Scientist: The target is a glycoside hydrolase family 2 domain-containing protein, possibly just one domain of it: MVIKVLAAESDLTAASNVGNATLVRLYNGHSAVSVITRKDSGGNVIGSATVLNGAVEVFEKNATDTLTASAGGASVKVVKIAFTR
The starting antibody Fv is: VH: QVQLVQSGGGVVQPRRSLRLSCAASGFTFSSSYMHWVRQAPGKGLEWVAVIYKDGNNKYYADSVKGRFTVSRDNSKNTLYLQMNSLRAEDTSVYYCARKEKIGQDGDHVYYALGTWGQGTLVTVSS VL: QPVLTQPPSASGSPGQRVTISCSGSSSIIANNEINWYQQLPGTAPKLLIYSNNKRPSGVPDRFSGSKSGTSASLAISGLQSEDEAVYYCAALEQSPSNAVVFGGGTKLTVL

Folding the sequences together gives this model.
Amino acid sequence: MVIKVLAAESDLTAASNVGNATLVRLYNGHSAVSVITRKDSGGNVIGSATVLNGAVEVFEKNATDTLTASAGGASVKVVKIAFTR
Amino acid sequence: QVQLVQSGGGVVQPRRSLRLSCAASGFTFSSSYMHWVRQAPGKGLEWVAVIYKDGNNKYYADSVKGRFTVSRDNSKNTLYLQMNSLRAEDTSVYYCARKEKIGQDGDHVYYALGTWGQGTLVTVSS
Amino acid sequence: QPVLTQPPSASGSPGQRVTISCSGSSSIIANNEINWYQQLPGTAPKLLIYSNNKRPSGVPDRFSGSKSGTSASLAISGLQSEDEAVYYCAALEQSPSNAVVFGGGTKLTVL
Repeated sequence: MVIKVLAAESDLTAASNVGNATLVRLYNGHSAVSVITRKDSGGNVIGSATVLNGAVEVFEKNATDTLTASAGGASVKVVKIAFTR
Repeated sequence: QVQLVQSGGGVVQPRRSLRLSCAASGFTFSSSYMHWVRQAPGKGLEWVAVIYKDGNNKYYADSVKGRFTVSRDNSKNTLYLQMNSLRAEDTSVYYCARKEKIGQDGDHVYYALGTWGQGTLVTVSS
Repeated sequence: QPVLTQPPSASGSPGQRVTISCSGSSSIIANNEINWYQQLPGTAPKLLIYSNNKRPSGVPDRFSGSKSGTSASLAISGLQSEDEAVYYCAALEQSPSNAVVFGGGTKLTVL
């Protein structure tokens, strides 16, 4: 899959809607695992995924949903993306 | 106005049970995470439990796990704490609290325990 | 188990500035936003600071917070007699449990 990067990277020092993205590229730059939690706009947990140090994941979410990191949020980088054809 | 009104406290002997209630008004209760926090006399705050908005996901502090059950009735806008096998160390003022959006800055959205009930005293005494 | 540690007491004279520290075991402060609560005698806690340094509406700007590495701090300038209370730092964990860790509290006396 080839991605279009649609914004500058930001971090997960707090819950983030990632520019209201529906597709998010996430890089865990923290020195250990981080559990990434998807929440709705009211802050209510929808689900979570464990992401290893150095791993990249692509998440789909509703635009106003937020993501959080259980550890190392300043080193967890997120960016709005789209897939190419 | 946003309010949490608590009831159900009292004096109870060890190994007995008690149920606390926390009635909500002025906000959409069914969309909110609810917490219990307790405070032993002369001591600090201790987190006890959280229940998710749909009532299905619950987490507890180790000190109460297996003895306490948090629950909610969204049709009655009421939060409950069922306390079984009570011990002297459970003597505390119990607060219910609402986790809510307290602010936003660009993409970052902030949450906190912003609304608290008045507290209800539970005394476990032989 | 993560722990937040505060001095048990602090004091200051009216008009002065006082700071209350909060240090954390493990990475709790580094990984989480730190909130501060004020508890006046006989009342429920009130949110004073959220996200390390932000004030909710209605909280005077003489209350400020900061966070650096493994420690957080609450500062109260222009100290007033009504500021006499117990102050708690707290971390709202970002894990699925959504647990909250409270510091032991600092009793502030206005001299």
All structures and outcomes here are computed predictions, not measurements.

Numbering each chain sequentially, what happens with HC His108Tyr/LC Asn98Asp?

Colleague: HC His108, in CDR-H3, hydrogen-bonds to the backbone of target Asp11 and lies against Ala14 and Ser16. LC Asn98, in CDR-L3, only grazes target Lys39 and Val45. The modelled interface improves, making this mutant the reference. Tyr108 keeps the histidine's contacts and also hydrogen-bonds to the Asp11 side chain, while Asp98 remains marginal. Elsewhere, LC Asn31 reaches target Ser70 and LC Gln94 bonds to target Lys39. The tyrosine's reach may explain the gain, but this pair cannot establish that.

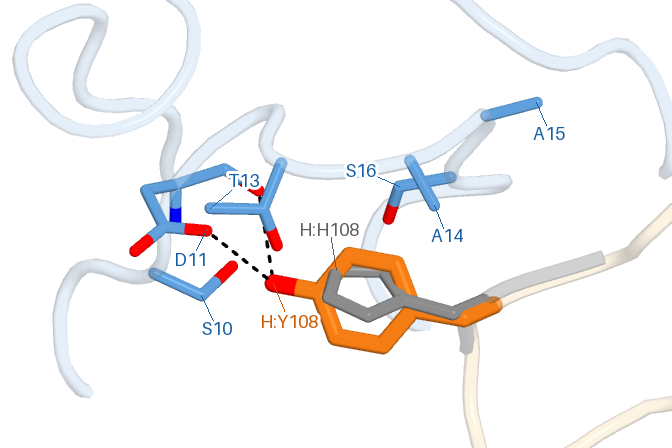
HC His108Tyr beside target Asp11, Ala14 and Ser16, with the old side chain gray, the new one orange and target residues blue. Throughout, dashed lines are the polar contacts of just the one model drawn; a bond that most other predictions lack is treated as absent in the text.

Scientist: What about HC Tyr52Trp?

Colleague: This CDR-H2 tyrosine rests against target Val45. The mutation is predicted to be harmless but no help, so the reference keeps tyrosine. Tryptophan meets the same valine, apparently finding no use for its larger ring, and the light chain's new contacts with target Ser70 and Lys39 disappear.

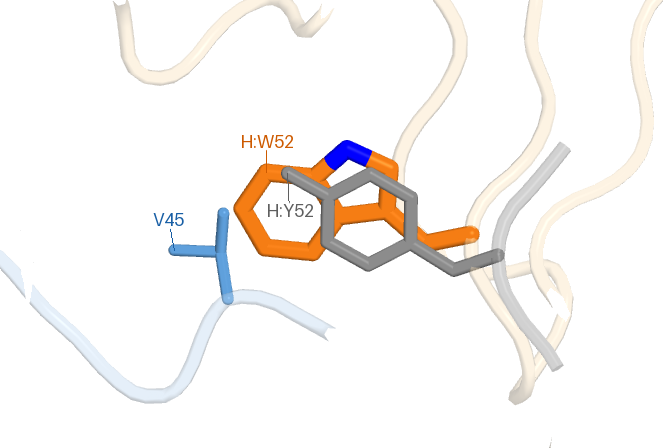
HC Tyr52Trp beside target Val45.

Scientist: And LC Asn31Trp/Gln94Asn?

Colleague: Asn31, in CDR-L1, touches target Ser70 and Ala71 and hydrogen-bonds to the Gly72 backbone. Gln94, in CDR-L3, bonds to target Lys39 and touches Thr68. Together the mutations are predicted to be helpful, and both join the reference. Trp31 gives up the hydrogen bond but covers target His30, Ala71 and Gly72. Asn94 stays against Thr68, exchanging Lys39 for a bond to the Ala69 backbone. A broad ring and a shorter amide plausibly fit these loops better, though their contributions cannot be separated.

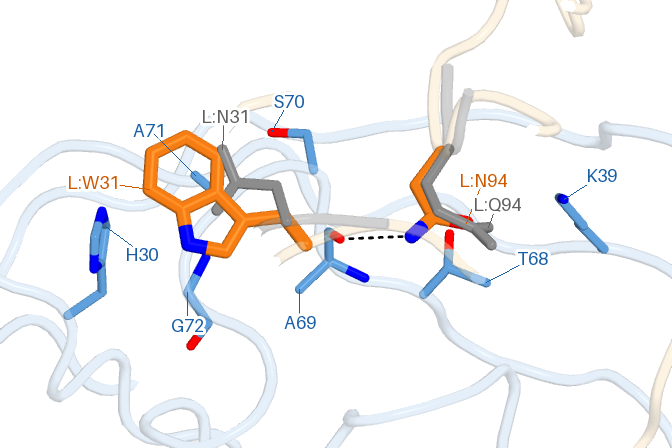
LC Asn31Trp/Gln94Asn with target His30, Lys39 and Thr68 through Gly72.

Scientist: How does HC Tyr111Arg/LC Asn94Met fare?

Colleague: HC Tyr111, in CDR-H3, lies over target Gly42 and Gly43 and hydrogen-bonds to the backbone at Asp40 and Ser41. LC Asn94 holds target Thr68 and Ala69. The modelled interface deteriorates sharply. Arg111 retains only Gly43, and Met94 finds no stable partner. The antibody shifts, and CDR-H3 loses contacts with target Asp11, Ala14 and Val18. Losing either the ring or the amide could be responsible.

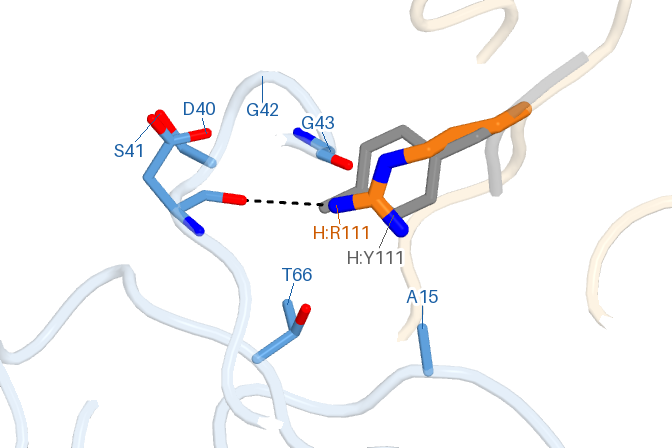
HC Tyr111Arg near target Asp40 through Gly43.

Scientist: What does HC Tyr108Leu do?

Colleague: The tyrosine bonds to target Asp11 through both that residue's side chain and its backbone, and touches Ala14 and Ser16. This mutation is predicted to be very harmful. Leucine still meets Ala14 and Ser16, but its hydrocarbon side chain cannot hydrogen-bond to Asp11. HC Tyr111 also loses its bond to target Ser41, and LC Glu33 leaves target Ala14. Nonpolar contact alone seems insufficient here.

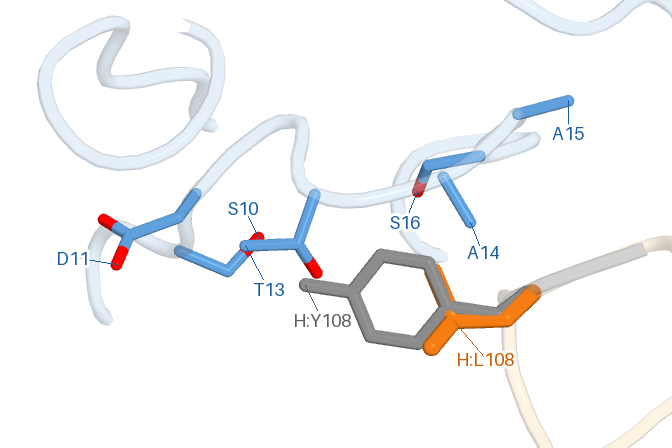
HC Tyr108Leu beside target Asp11, Ala14 and Ser16.

Scientist: And HC Tyr111Asn?

Colleague: The reference tyrosine spans the target loop from Asp40 to Gly43. With asparagine, the modelled interface deteriorates greatly. The new residue makes no lasting target contact. Although it can form hydrogen bonds, it is probably too short to reach the loop and too small to cover it.

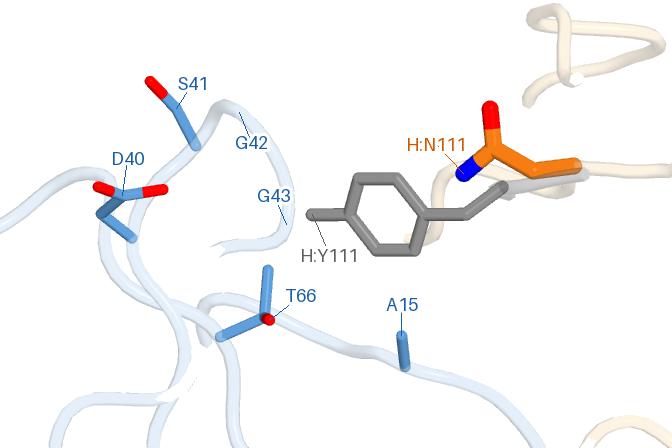
HC Tyr111Asn near target Asp40 through Gly43.

Scientist: What about HC Tyr111Phe?

Colleague: That removes the hydroxyl available for bonding to the backbone of target Asp40 and Ser41, leaving the ring that covers Gly42 and Gly43. The modelled interface improves, and this becomes the reference. Phenylalanine forms no hydrogen bonds but lies along Ser41, Gly42 and Gly43. Glycines leave their backbone exposed to a flat ring, which is probably what counts. The hydroxyl's bonds may not have repaid the cost of taking it out of water.

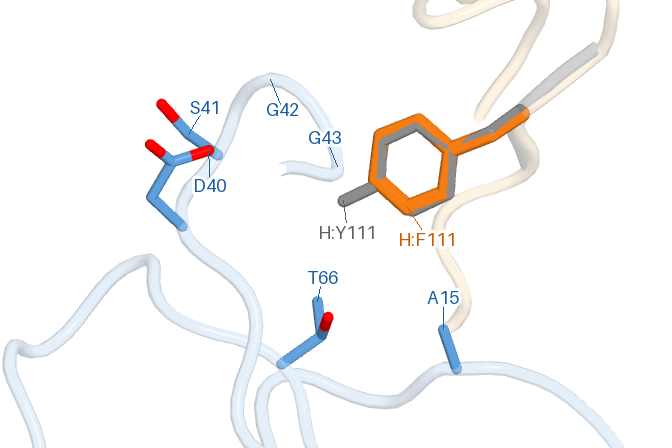
HC Tyr111Phe beside target Asp40 through Gly43.

Scientist: What happens with HC Tyr108His?

Colleague: It restores the starting residue where tyrosine engages target Asp11, Ala14 and Ser16. The reversal is predicted to be strongly harmful. Histidine keeps Ala14 and Ser16 but, in this background, makes no bond to Asp11 at all. Leucine shows the same loss, which suggests that reaching Asp11 is the tyrosine's main value.

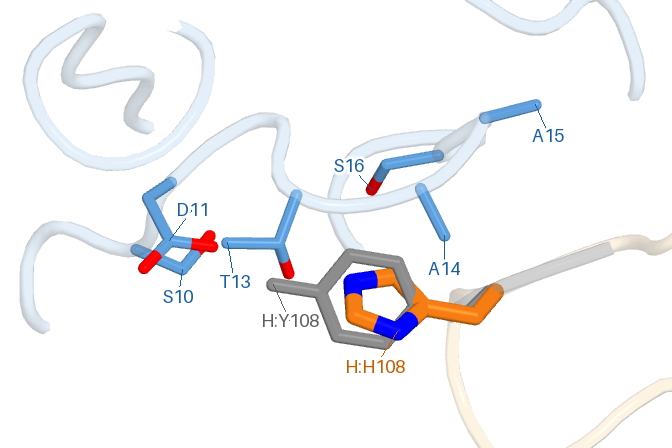
HC Tyr108His beside target Asp11, Ala14 and Ser16.

Scientist: And its neighbour, with HC Val109Leu?

Colleague: Val109 forms a backbone-to-backbone hydrogen bond with target Ala15 and touches Thr66. The modelled interface is essentially unchanged, so valine stays. Leucine preserves both contacts and adds target Ser41, while LC Asp98 gains a salt bridge to target Lys39. However, HC Phe111 loses Ser41, and HC Tyr33 loses a backbone bond with target Asn44. The gains and losses may cancel.

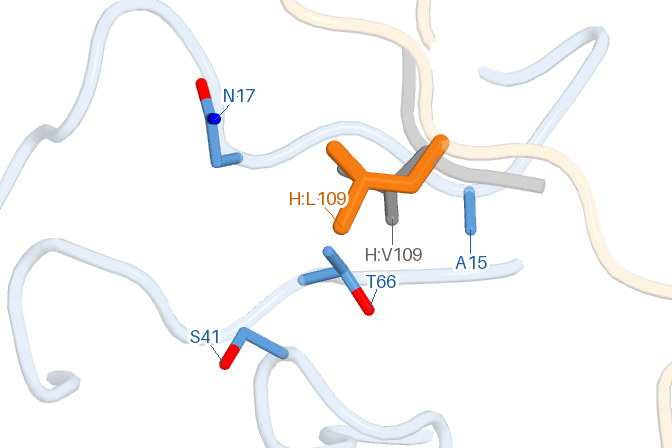
HC Val109Leu among target Ala15, Asn17, Ser41 and Thr66.

Scientist: How about HC Phe111Thr/LC Ser95Tyr?

Colleague: HC Phe111 covers target Ser41 through Gly43, whereas LC Ser95, in CDR-L3, just brushes target Thr37 and Val45. The pair is predicted to be harmful. Thr111 touches only Gly43, while Tyr95 reaches target Val35 and Ser48. LC Asn94 trades its bond to target Ala69 for bonds to Thr37 and Thr68, and LC Glu33 leaves target Ala14. Losing the ring at HC 111 is the likely cost, but Tyr95 is not tested alone.

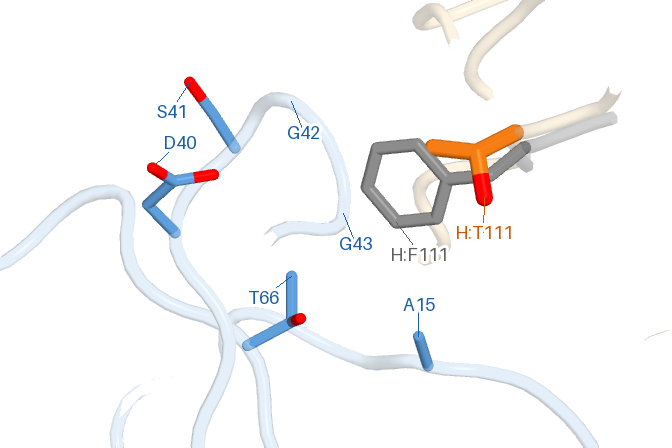
HC Phe111Thr near target Asp40 through Gly43.

Scientist: What comes of HC Val109Thr/LC Trp31Phe?

Colleague: HC Val109 meets target Ala15 and Thr66, and LC Trp31 covers target His30, Ala71 and Gly72. The modelled interface deteriorates substantially. Thr109 keeps the backbone bond but loses Thr66, while Phe31 retains the tryptophan's partners. The salt bridge from LC Asp98 to target Lys39 appears again, but heavy-chain contacts with target Ser41, Gly43 and Asn44 drop away. Either the added polarity at HC 109 or the smaller ring at LC 31 could be to blame.

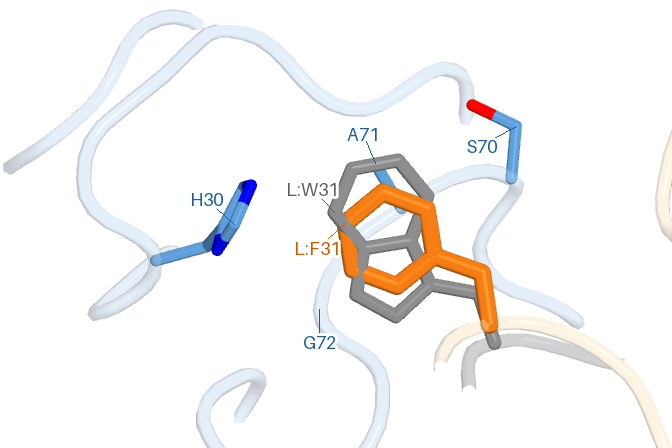
LC Trp31Phe beside target His30 and Ser70 through Gly72.

Scientist: And LC Glu33Tyr?

Colleague: This CDR-L1 glutamate sits against target Ala14. Replacing it is predicted to be very harmful. Tyrosine touches the same alanine, so the contacts do not explain the result. A bulky ring might crowd CDR-H3, which also meets Ala14, but that is conjecture.

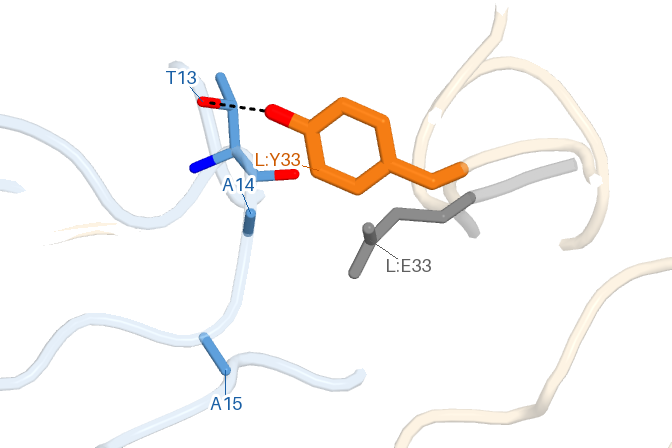
LC Glu33Tyr beside target Thr13, Ala14 and Ala15.

Scientist: What about HC Tyr110Phe?

Colleague: Tyr110, in CDR-H3, also leans on target Ala14. The modelled interface deteriorates. Phenylalanine keeps that contact, leaving no visible cause. The hydroxyl seems useful here, even though the predictions favor removing it at neighbouring HC 111.

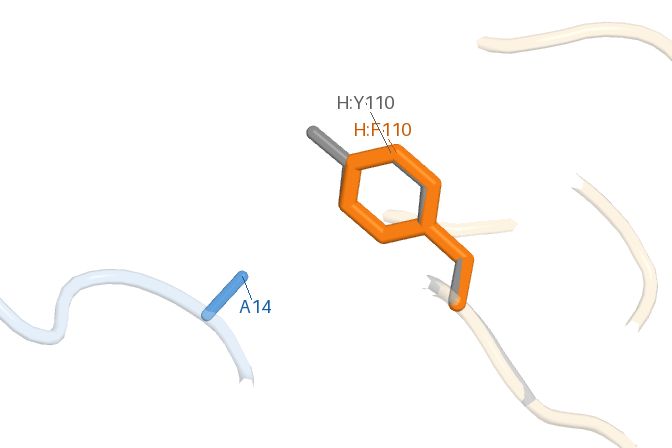
HC Tyr110Phe beside target Ala14.

Scientist: How does HC Ser31Gln/Val109Trp turn out?

Colleague: Ser31, in CDR-H1, hydrogen-bonds through its backbone to target Asn44, and Val109 contacts target Ala15 and Thr66. This combination is predicted to be harmful. Both backbone bonds survive, and Trp109 adds target Ser41 and Thr64. However, HC Asp107 loses target Val18 and HC Phe111 loses Ser41. Tryptophan may displace its neighbours, although a cost from the glutamine cannot be excluded.

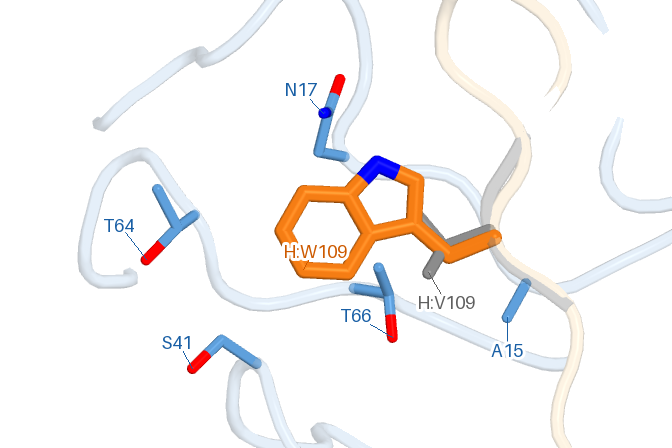
HC Val109Trp among target Ala15, Asn17, Ser41, Thr64 and Thr66.

Scientist: And HC Asp107Asn/Tyr108Trp?

Colleague: Asp107, in CDR-H3, pairs backbones with target Asn17, touches Val18 and bonds to the Gly19 backbone. Tyr108 engages target Asp11, Ala14 and Ser16. The modelled interface deteriorates severely. Asn107 keeps its hydrogen bonds but loses Val18. Trp108 spreads over target Ala14, Ala15 and Ser16 without bonding to Asp11. LC Pro96 gains target Val35, while HC Tyr110 and Phe111 lose target Ala14 and Ser41, respectively. Losing Asp11 fits the other replacements of Tyr108, but the missing charge at HC 107 could matter too.

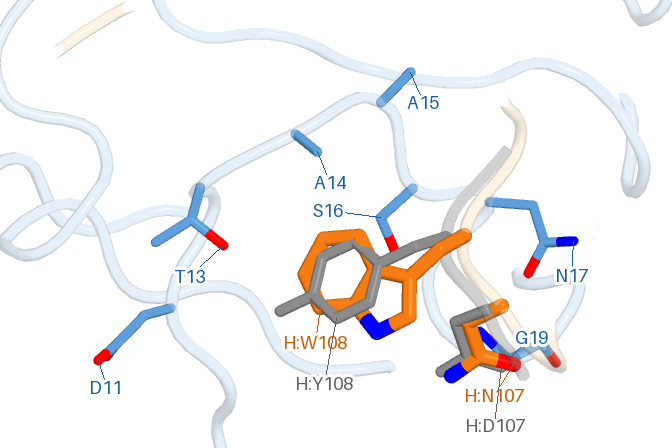
HC Asp107Asn/Tyr108Trp along target Asp11, Thr13 through Asn17, and Gly19.

Scientist: What does LC Asn94Phe do?

Colleague: The asparagine touches target Thr68 and hydrogen-bonds to the Ala69 backbone. The mutation is predicted to be harmful. Phenylalanine loses both and meets target Ser70 instead, while LC Glu33 leaves target Ala14. This site seems to suit a small polar side chain that can bond to exposed backbone.

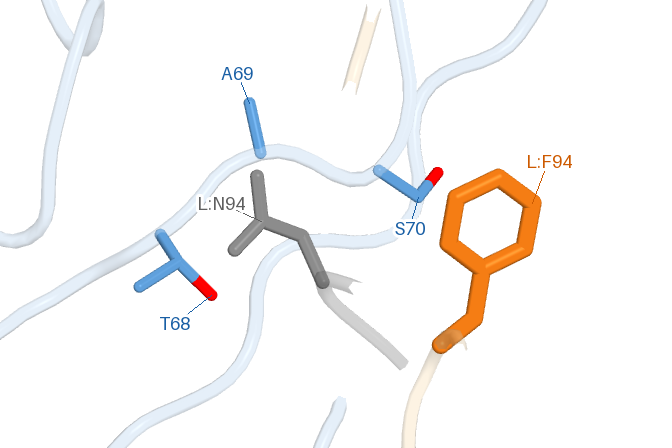
LC Asn94Phe beside target Thr68, Ala69 and Ser70.

Scientist: Which design comes out best overall?

Colleague: The one carrying HC His108Tyr/Tyr111Phe and LC Asn31Trp/Gln94Asn/Asn98Asp. Its modelled interface is greatly improved over the start and is predicted with confidence. Its sequence is: VH: QVQLVQSGGGVVQPRRSLRLSCAASGFTFSSSYMHWVRQAPGKGLEWVAVIYKDGNNKYYADSVKGRFTVSRDNSKNTLYLQMNSLRAEDTSVYYCARKEKIGQDGDYVYFALGTWGQGTLVTVSS VL: QPVLTQPPSASGSPGQRVTISCSGSSSIIAWNEINWYQQLPGTAPKLLIYSNNKRPSGVPDRFSGSKSGTSASLAISGLQSEDEAVYYCAALENSPSDAVVFGGGTKLTVL

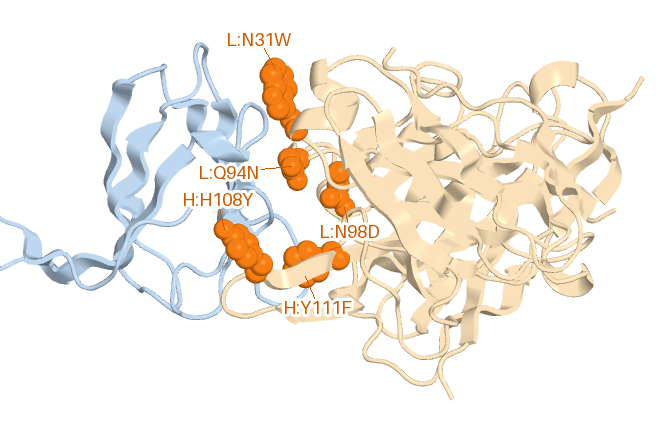
The whole final complex, with the target pale blue, the antibody pale orange and side chains that differ from the start as orange spheres.

Scientist: So what does this target want from a binder?

Colleague: The predictions favor a CDR-H3 that bridges the target's Asp11 to Gly19 stretch and its Asp40 to Gly43 loop. The clearest preferences are tyrosine at HC 108, reaching target Asp11, and phenylalanine at HC 111, lying over the glycines. HC 109 suits a modest hydrophobic residue, valine or leucine, against target Thr66. HC Asp107 supplies bonds to the target backbone, and HC Tyr110 and LC Glu33 are best retained beside target Ala14. HC Tyr33, Tyr52 and Lys53 complete the heavy-chain surface at target Asp40, Asn44 and Val45.

On the light chain, the predictions favor Trp31 over target His30, Ala71 and Gly72, together with Asn94 bonding to target Ala69. LC Asp98 has no demonstrated benefit of its own. They argue against losing the bonds to target Asp11, giving up the ring at HC 111, or placing a ring at LC 33 or 94. Extra bulk or a new salt bridge brings no predicted gain in the mutants where established contacts are lost alongside it.